# Antibody Fv variants against a Streptomyces ABM domain-containing protein

The target, an ABM domain-containing protein from Streptomyces: MEEHFVWVTTRRLRPGTLEEFERAWRPATYPQGLLRSYAYWSDDGQEVTGVSFWTSREACDAWRGSEPEAQRRAAMAPYVVEEREGFYRGRELAAPQR

The starting Fv, numbered sequentially along each chain: VH: EVQLVQSGAEVKKPGASVKVSCKASGYTFTSDFIHWVRQAPGQGLEWIGGIDPKDGDTKYRQKFQGRVTMTADTSTSTVYMELSSLRSEDTAVYYCARELFIKSSKSVATYLDVWGQGTLVTVSS VL: DVQVTQSPSSLSASVGDRVTITCRSSQSFSLYYGYRPLSWYLHKPGKAPQLLIYEASKRASGVPDRFSGSGSGTDFTLTISSLQPEDFATYYCMQFYFATYTFGQGTKVEIK

Co-folded model of the target and the binder:
């Protein structure tokens, strides 16, 4: 299984703003070096986790410092009460087949 | 009509704690966040943190993390700010303020529209 | 964290003068549709701060027409078109970002 660089974000939202946040959260351009991304919501819609897989730390760091990302963060800002992030090495696990 | 009324002035020694209250009236207490802002003598306004009275969730400026605790009592429509391990530089007037958060399909706004009268906290040995 | 810098730190002016105070943010918002999270406050000694301008340019209820706000991107301006004796105070801009408020350092306006 291939290992990749993984960036995880978790954000707690102001109540009732999931739709607005989701529109702001979606990137305007697809980052160079982004392989896959996943979004997860808590049952009440107030906590969102994003998981993104990257070709390298350098590609992820370049995106995180880019102007498009700064614009995306500013668009999310009104809806986010708290955020945290983590960096990992990881791989997708295949579901058992057969 | 909307009012925030704070508790009275406090004099404290270094190392003590202070708890300032802010009683809200004239609106639905759980509908809006309450924030705390201070001004030390000769200094500008400094945001300390805020609380969602509905569920007690808080956000603090990093320099106060670990020393400040904000709580809300919905039965009395009152928020509290407690600051511990007081130092002389914590001498300030402390204000509570109501945040308005307005969203529409095309815009969003947030600002502090109503302020309490302020509470002087003096820390001296 | 967003940094907000006001200029000047203080000024002296006569009644009737046009006064301009500027506020610069480390975070640009000119690219974000309908979101201008900058507001202006007036603060006098012994009084609570008072909201003057929200969304960069909208006057709060009861604020006289001589007060106006403008700006985009990182640069914002509060203008008092004809300074009155009651306008001596310290003025603050404030920016909201990720549930955090950041005040400028303030501009003290003194009447000559």
């Amino acid at each position: 299984m291939e290992e990749h660089f993984v960036w995880v974000t978790t954000r707690r939202l102001r109540p009732g703003t999931l739709e607005e946040f989701e529109r702001a959260w979606r990137p305007a351009t697809y980052p160079q070096g982004l392989l896959r991304s996943y979004a997860y919501w808590s049952d009440d819609g107030q906590e969102v986790t994003g998981v993104s897989f990257w070709t390298s730390r350098e590609a992820c760091d370049a995106w995180r410092g880019s102007e498009p990302e700064a614009q995306r963060r500013a668009a999310m800002a009104p809806y986010v009460v708290e955020e945290r992030e983590g960096f990992y090495r990881g791989r997708e696990l295949a579901a058992p087949q057969r | 009509e909307v009012q925030l009324v704070q508790s009275g002035a406090e004099v404290k020694k270094p190392g003590a704690s202070v708890k300032v209250s802010c009683k809200a009236s004239g609106y639905t207490f759980t509908s809006d966040f309450i924030h705390w802002v201070r001004q030390a003598p000769g200094q500008g306004l400094e945001w300390i943190g805020g609380i969602d009275p509905k569920d007690g969730d808080t956000k603090y400026r990093q320099k106060f993390q670990g020393r400040v605790t904000m709580t809300a009592d919905t039965s009395t429509s009152t928020v509290y700010m407690e600051l511990s391990s007081l130092r002389s530089e914590d001498t300030a007037v402390y204000y509570c303020a109501r945040e308005l958060f307005i969203k529409s399909s095309k815009s969003v706004a947030t600002y502090l529209d109503v302020w309490g009268q302020g509470t002087l906290v003096t820390v001296s040995s | 964290d967003v940094q907000v810098t006001q200029s000047p730190s203080s000024l002296s002016a006569s009644v009737g003068d046009r006064v301009t105070i500027t506020c610069r943010s480390s975070q640009s918002f000119s690219l974000y549709y309908g979101y201008r999270p900058l507001s202006w406050y007036l603060h006098k000694p012994g009084k609570a701060p008072q909201l003057l301008i929200y969304e960069a340019s909208k006057r709060a209820s009861g604020v006289p027409d001589r007060f106006s706000g403008s700006g985009s991107g990182t640069d914002f301006t509060l203008t008092i078109s004809s300074l009155q004796p009651e306008d001596f105070a310290t003025y603050y801009c404030m920016q909201f970002y990720f549930a955090t408020y950041t005040f400028g350092q303030g501009t003290k306006v003194e009447i000559k």

Every structure and effect described here is a computed prediction, not a measurement.

## Step 1

In the starting design, the first reference, VH Phe101 rests against target Arg14, Thr17, Pro78 and Tyr79, while VL Ser28 grazes Ala74. Where does VH F101Y/VL S28Y land relative to the reference?

Far below it, with no reliable binding mode predicted. The added hydroxyl may fit poorly at VH 101, though either substitution could be responsible.

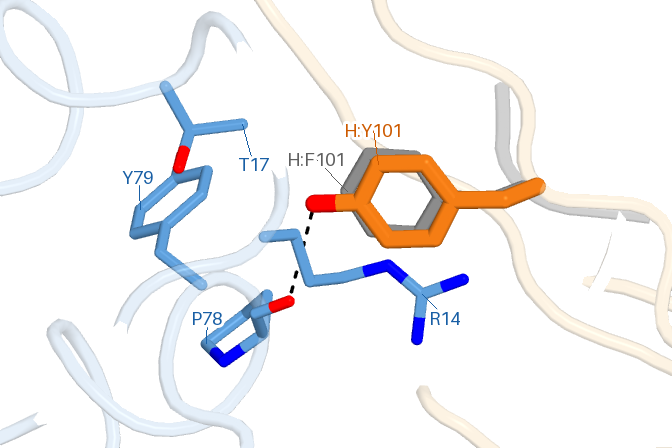
VH F101Y (old side chain gray, new orange) with target Arg14, Thr17, Pro78 and Tyr79 (blue). Dashes in these pictures mark polar contacts in a single prediction; the text counts only contacts that most of the models share.

## Step 2

VH Asp32 has no stable contact, VL Phe96 meets target Pro78, and VL Tyr97 meets Ala77. Does VH D32H with VL F96H/Y97W help or hurt?

It helps predicted binding greatly and becomes the reference. VL Trp97 covers target Ala74 and Ala77, and VL Tyr35 gains Ala77. VL His96 only brushes the target, and VH His32 makes no lasting contact. The larger indole plausibly suits the helix surface left open by small alanines, although its effect is not isolated.

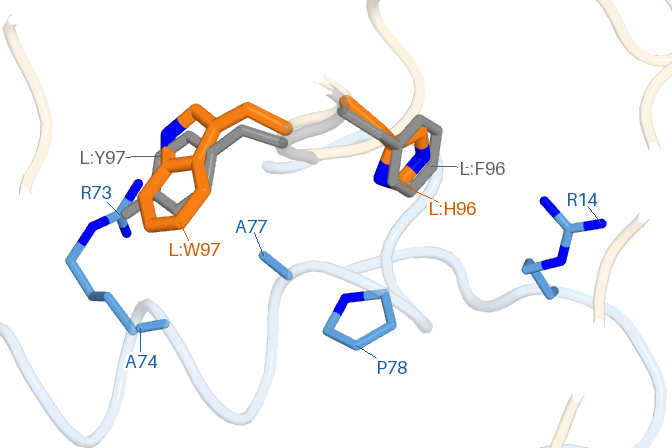
VL F96H/Y97W with target Ala74, Ala77 and Pro78.

## Step 3

VH Lys59 bonds to the target's Val81 backbone and pairs with Glu82. VL Tyr35 touches target Ala77 and Pro78, and VL Ala99 touches Val81. How does VH K59Y with VL Y35L/A99F affect binding?

Predicted strength drops sharply, and no dependable complex emerges. Losing the lysine's charge, losing the tyrosine ring or crowding the alanine's site could each contribute.

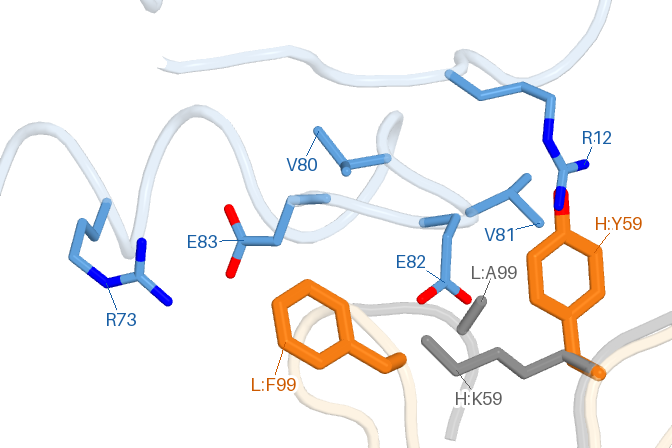
VH K59Y/VL A99F, overlaid on the earlier pose, near target Val81 and Glu82.

## Step 4

VH Asp57 and Lys103 form salt bridges with target Arg12 and Glu20, respectively. VL Phe98 lies against target Arg73, Ala77, Val80 and Glu83. Does VH D57F/K103G with VL F98I cost anything?

Yes, much predicted binding is lost. Both salt bridges go, and VL Ile98 misses target Arg73. New contacts, including VH Phe57 packing and VH Asp55 pairing with target Arg12, apparently cannot compensate.

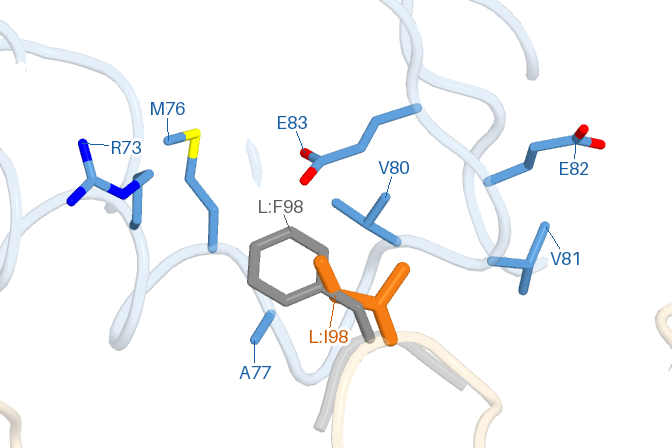
VL F98I with target Arg73, Ala77, Val80 and Glu83.

## Step 5

VH Phe101 contacts target Arg14, Thr17 and Tyr79, while VH Val108 and VL Tyr35 share target Pro78. Where does VH F101L/V108L with VL Y35F rank?

Far below the reference, without a credible predicted complex. The new residues are all hydrophobic, suggesting that shape or the tyrosine hydroxyl matters.

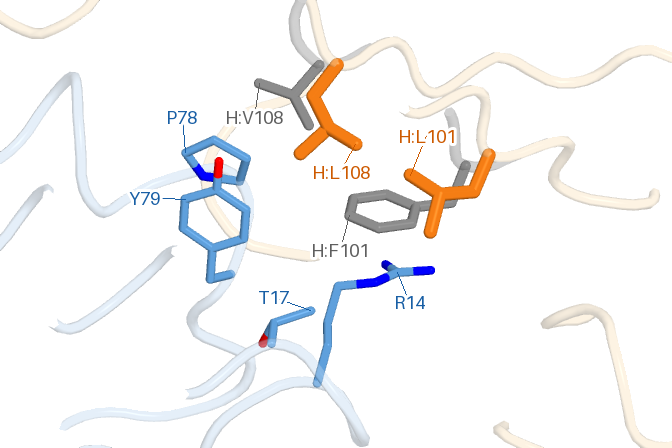
VH F101L/V108L, overlaid on the earlier pose, near target Arg14, Pro78 and Tyr79.

## Step 6

VL Tyr33 touches target Arg23, Ala24 and Ala75 and bonds to the Arg23 backbone. VH Phe101 sits against target Arg14, Thr17 and Tyr79. Does VH F101W/VL Y33D help or hurt?

It hurts badly in the prediction, leaving the Fv's placement uncertain. Tryptophan may be too bulky here, though the aspartate could share the blame.

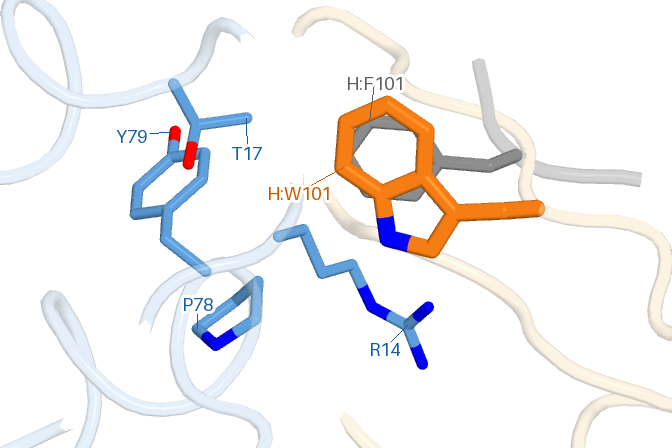
VH F101W with target Arg14, Thr17, Pro78 and Tyr79.

## Step 7

VH Thr58 skims target Arg12, and VL Trp97 covers Ala74 and Ala77. What does VH T58P/VL W97Y do to binding?

Predicted strength decreases. VL Tyr97 keeps only target Ala77, though VL Phe29 picks up Ala74. VH Lys59 loses its hydrogen bond and salt bridge, perhaps because the neighboring proline constrains the backbone.

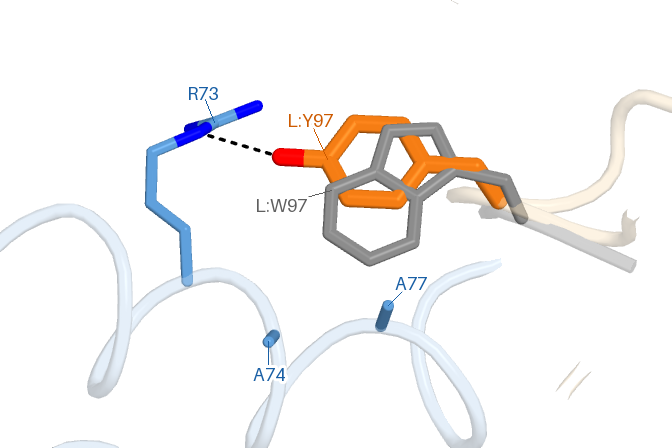
VL W97Y with target Arg73, Ala74 and Ala77.

## Step 8

VH Lys59 engages target Val81 and Glu82, while VL Tyr35 and Phe98 both touch target Ala77. Does VH K59D with VL Y35F/F98Y carry a cost?

Yes, a large predicted one, with no trustworthy pose. Aspartate may repel target Glu82, but removing one hydroxyl and adding another could also matter.

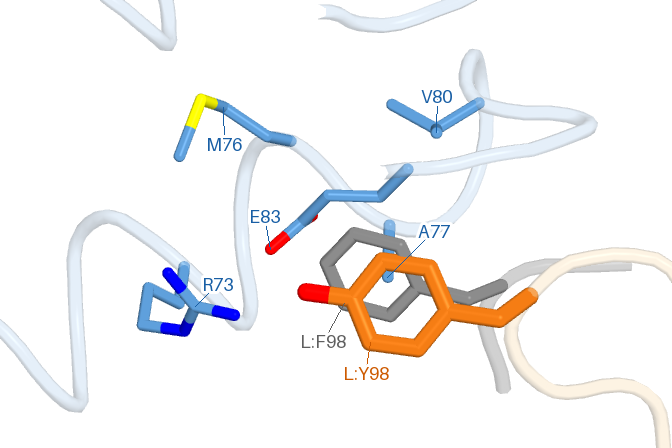
VL F98Y with target Arg73, Ala77, Val80 and Glu83.

## Step 9

VH Thr110 lacks a consistent contact, and VL Ala99 touches target Val81. Where does VH T110V/VL A99G land?

Above the reference in predicted binding, so it is carried forward. VH Val110 reaches target Pro78, and VL Gly99 forms a backbone hydrogen bond with target Val80, although VH Lys59 loses its salt bridge. Nonpolar packing against the proline ring may explain the gain.

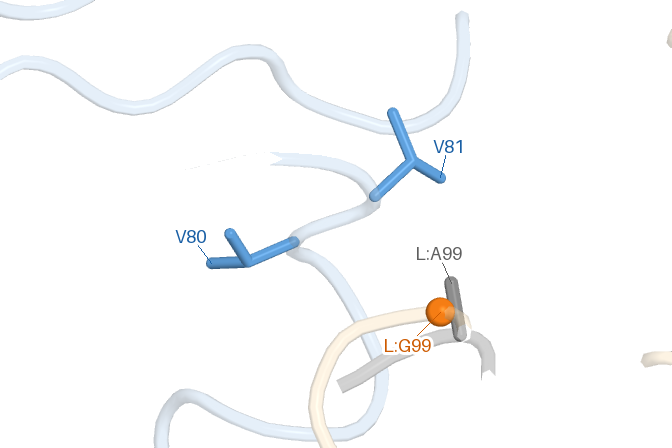
VL A99G with target Val80 and Val81.

## Step 10

VL Trp97 now covers target Arg73, Ala74 and Ala77, and VL Phe98 spans Arg73, Met76, Ala77, Val80 and Glu83. Does VL W97L/F98M help or hurt?

It is predicted to hurt severely, and no convincing complex forms. These aliphatic chains probably cannot replace two broad rings against the helix.

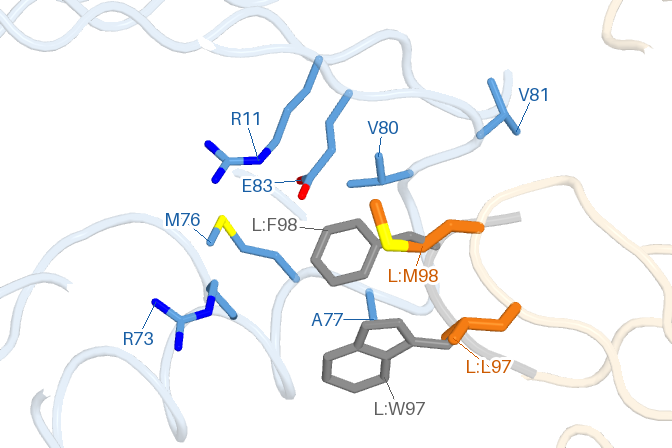
VL W97L/F98M with target Arg73, Met76, Ala77 and Val80.

## Step 11

VH Phe33 lies against target Arg14 and Val81, and VL His96 against Pro78. How does VH F33L/VL H96I change binding?

Predicted strength falls. VH Leu33 merely grazes target Arg14, and VL Ile96 holds no steady contact. Flat rings seem to reach surfaces that these branched chains miss.

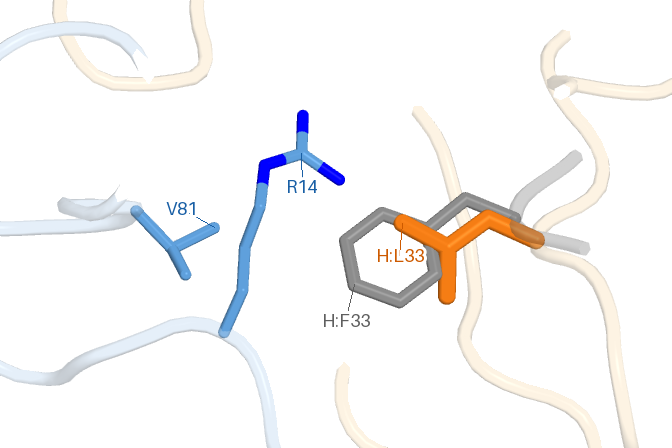
VH F33L with target Arg14 and Val81.

## Step 12

VL Trp97 and Phe98 share target Arg73 and Ala77. Does VL W97Y/F98L sacrifice any binding?

Yes, a great deal by prediction. Both replacements keep target Ala77 but lose Arg73, and their contacts with Ala74 and Met76 disappear. VL Tyr35 also slips off target Ala77. Smaller side chains probably cover too little of the helix.

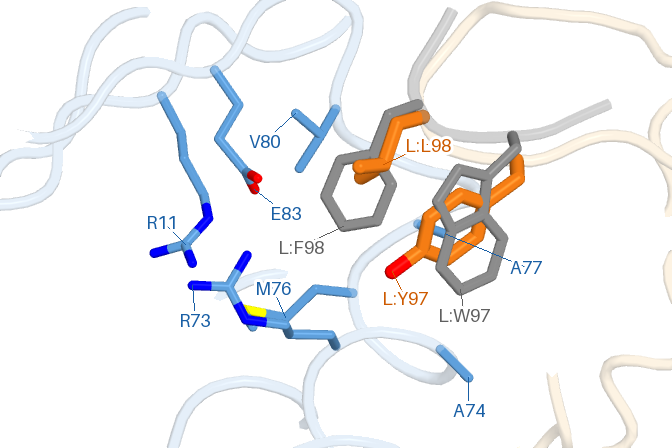
VL W97Y/F98L with target Arg73, Ala74, Met76 and Ala77.

## Step 13

VH Phe33 and Phe101 both lean on target Arg14, among other residues. Where does VH F33I/F101D stand against the reference?

Far below it, with no settled pose predicted. Even near arginine, a carboxylate probably cannot replace aromatic packing, and a second ring is lost as well.

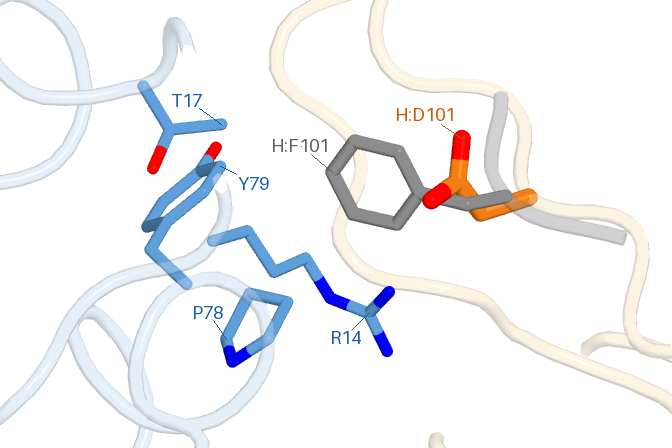
VH F101D, overlaid on the earlier pose, near target Arg14, Thr17, Pro78 and Tyr79.

## Step 14

VL Ser28 grazes target Ala74, and VL Gly99 bonds to the Val80 backbone. Does VL S28A/G99A help or hurt?

It helps predicted binding and becomes the reference. VL Ala99 trades that bond for packing on target Val81, while VL Ala28 remains peripheral. VH Lys103 gains target Thr17, and VL Trp97 loses Arg73. The restored methyl may suit the valine, hinting that glycine did not drive the gain in step 9.

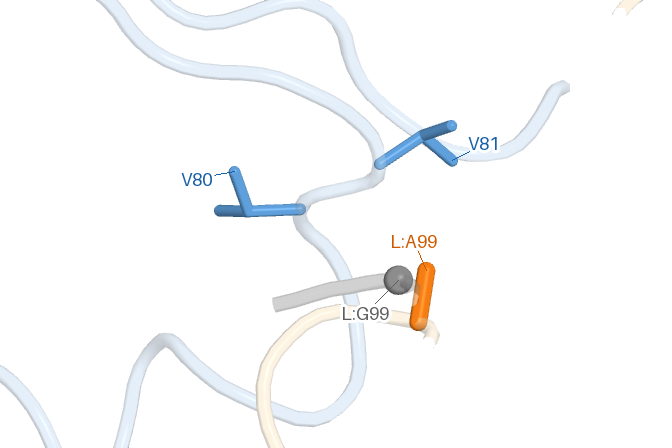
VL G99A with target Val80 and Val81.

## Step 15

VL His96 touches target Pro78, while VL Phe98 reaches Arg73 and bonds to the Ala77 backbone. What is the impact of VL H96L/F98V?

Predicted binding weakens greatly. Those contacts vanish, although VL Val98 adds target Val81 and VL Leu96 brushes Arg14. VH Phe101 also loses target Pro78, suggesting that these rings help seat neighboring loops.

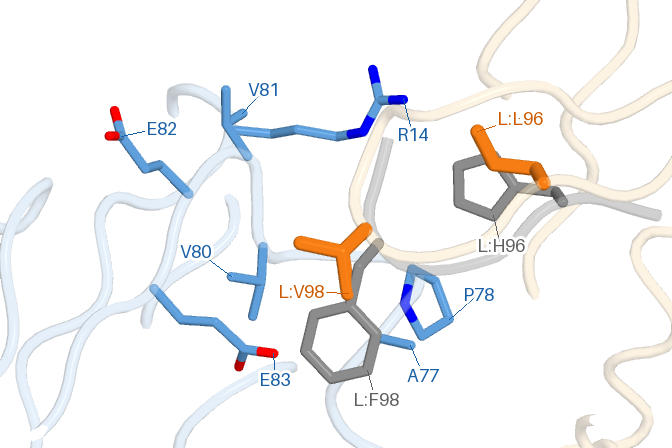
VL H96L/F98V with target Arg14, Ala77, Pro78 and Val81.

## Step 16

VL Phe29 skims target Gln71 and Ala74, and VL Tyr33 rests on Ala75. Does VL F29V/Y33M cost anything?

No, predicted binding roughly holds, and the reference stays. VL Val29 and Met33 only graze target Ala74 and Tyr79, respectively. The original rings apparently contribute little.

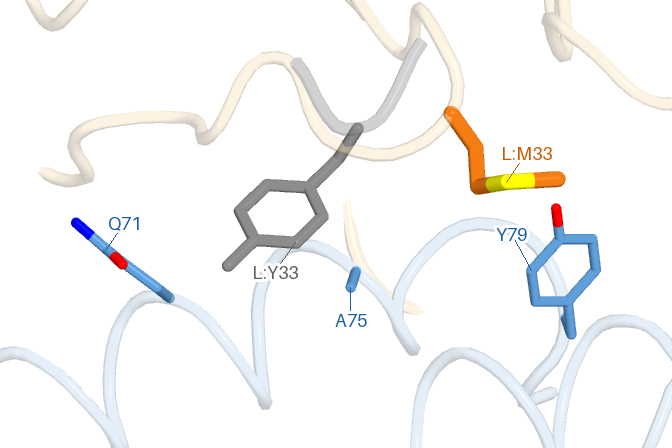
VL Y33M with target Gln71, Ala75 and Tyr79.

## Step 17

VH Asp57 pairs with target Arg12, while VL Tyr35 and Trp97 together cover target Ala74, Ala77 and Pro78. Where does VH D57Q with VL Y35F/W97E land?

Far below the reference, without a reliable predicted arrangement. Glutamine cannot form the salt bridge, and glutamate is probably ill suited to the nonpolar alanines.

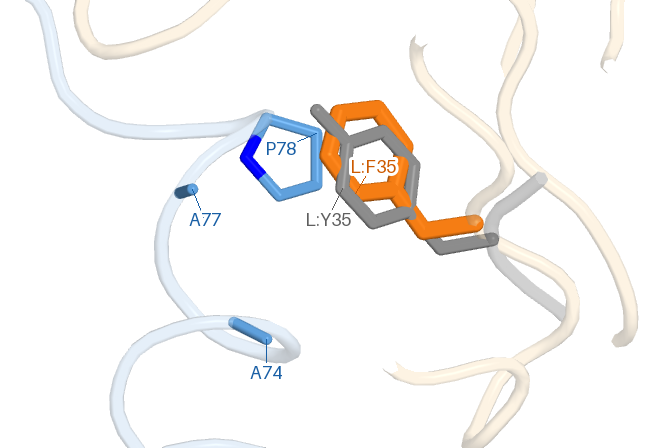
VL Y35F with target Ala74, Ala77 and Pro78.

## What does this target want from a binder?

The best design comes from step 14. It carries VH D32H/T110V and VL S28A/F96H/Y97W and is predicted to bind far better than the start: VH: EVQLVQSGAEVKKPGASVKVSCKASGYTFTSHFIHWVRQAPGQGLEWIGGIDPKDGDTKYRQKFQGRVTMTADTSTSTVYMELSSLRSEDTAVYYCARELFIKSSKSVAVYLDVWGQGTLVTVSS VL: DVQVTQSPSSLSASVGDRVTITCRSSQAFSLYYGYRPLSWYLHKPGKAPQLLIYEASKRASGVPDRFSGSGSGTDFTLTISSLQPEDFATYYCMQHWFATYTFGQGTKVEIK

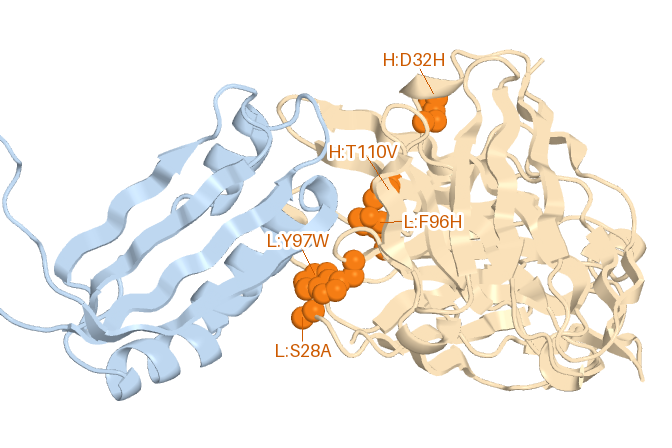
The final complex, with the target pale blue, the binder pale orange and side chains that differ from the start as orange spheres.

The predictions favor rings over the target surface from Arg73 to Val81: tryptophan at VL 97, phenylalanine at VL 98 and tyrosine at VL 35, with histidine accepted at VL 96. Phenylalanines at VH 33 and 101 also pack against target Arg14. Small nonpolar residues fill in, with valine at VH 108 and alanine at VL 99.

Around this core, they favor complementary charges: VH Asp57, Glu99 and Lys103 facing target Arg12, Arg14 and Glu20, respectively, plus VH Lys59 bonding to the target's Val81 backbone.

VL 29 and 33 appear to tolerate other hydrophobic residues. The predictions argue against replacing VH Phe101, shrinking VL 97 or 98, putting acids into the aromatic core or removing the charge pairs. Because every step combines substitutions, each single-position preference remains an inference.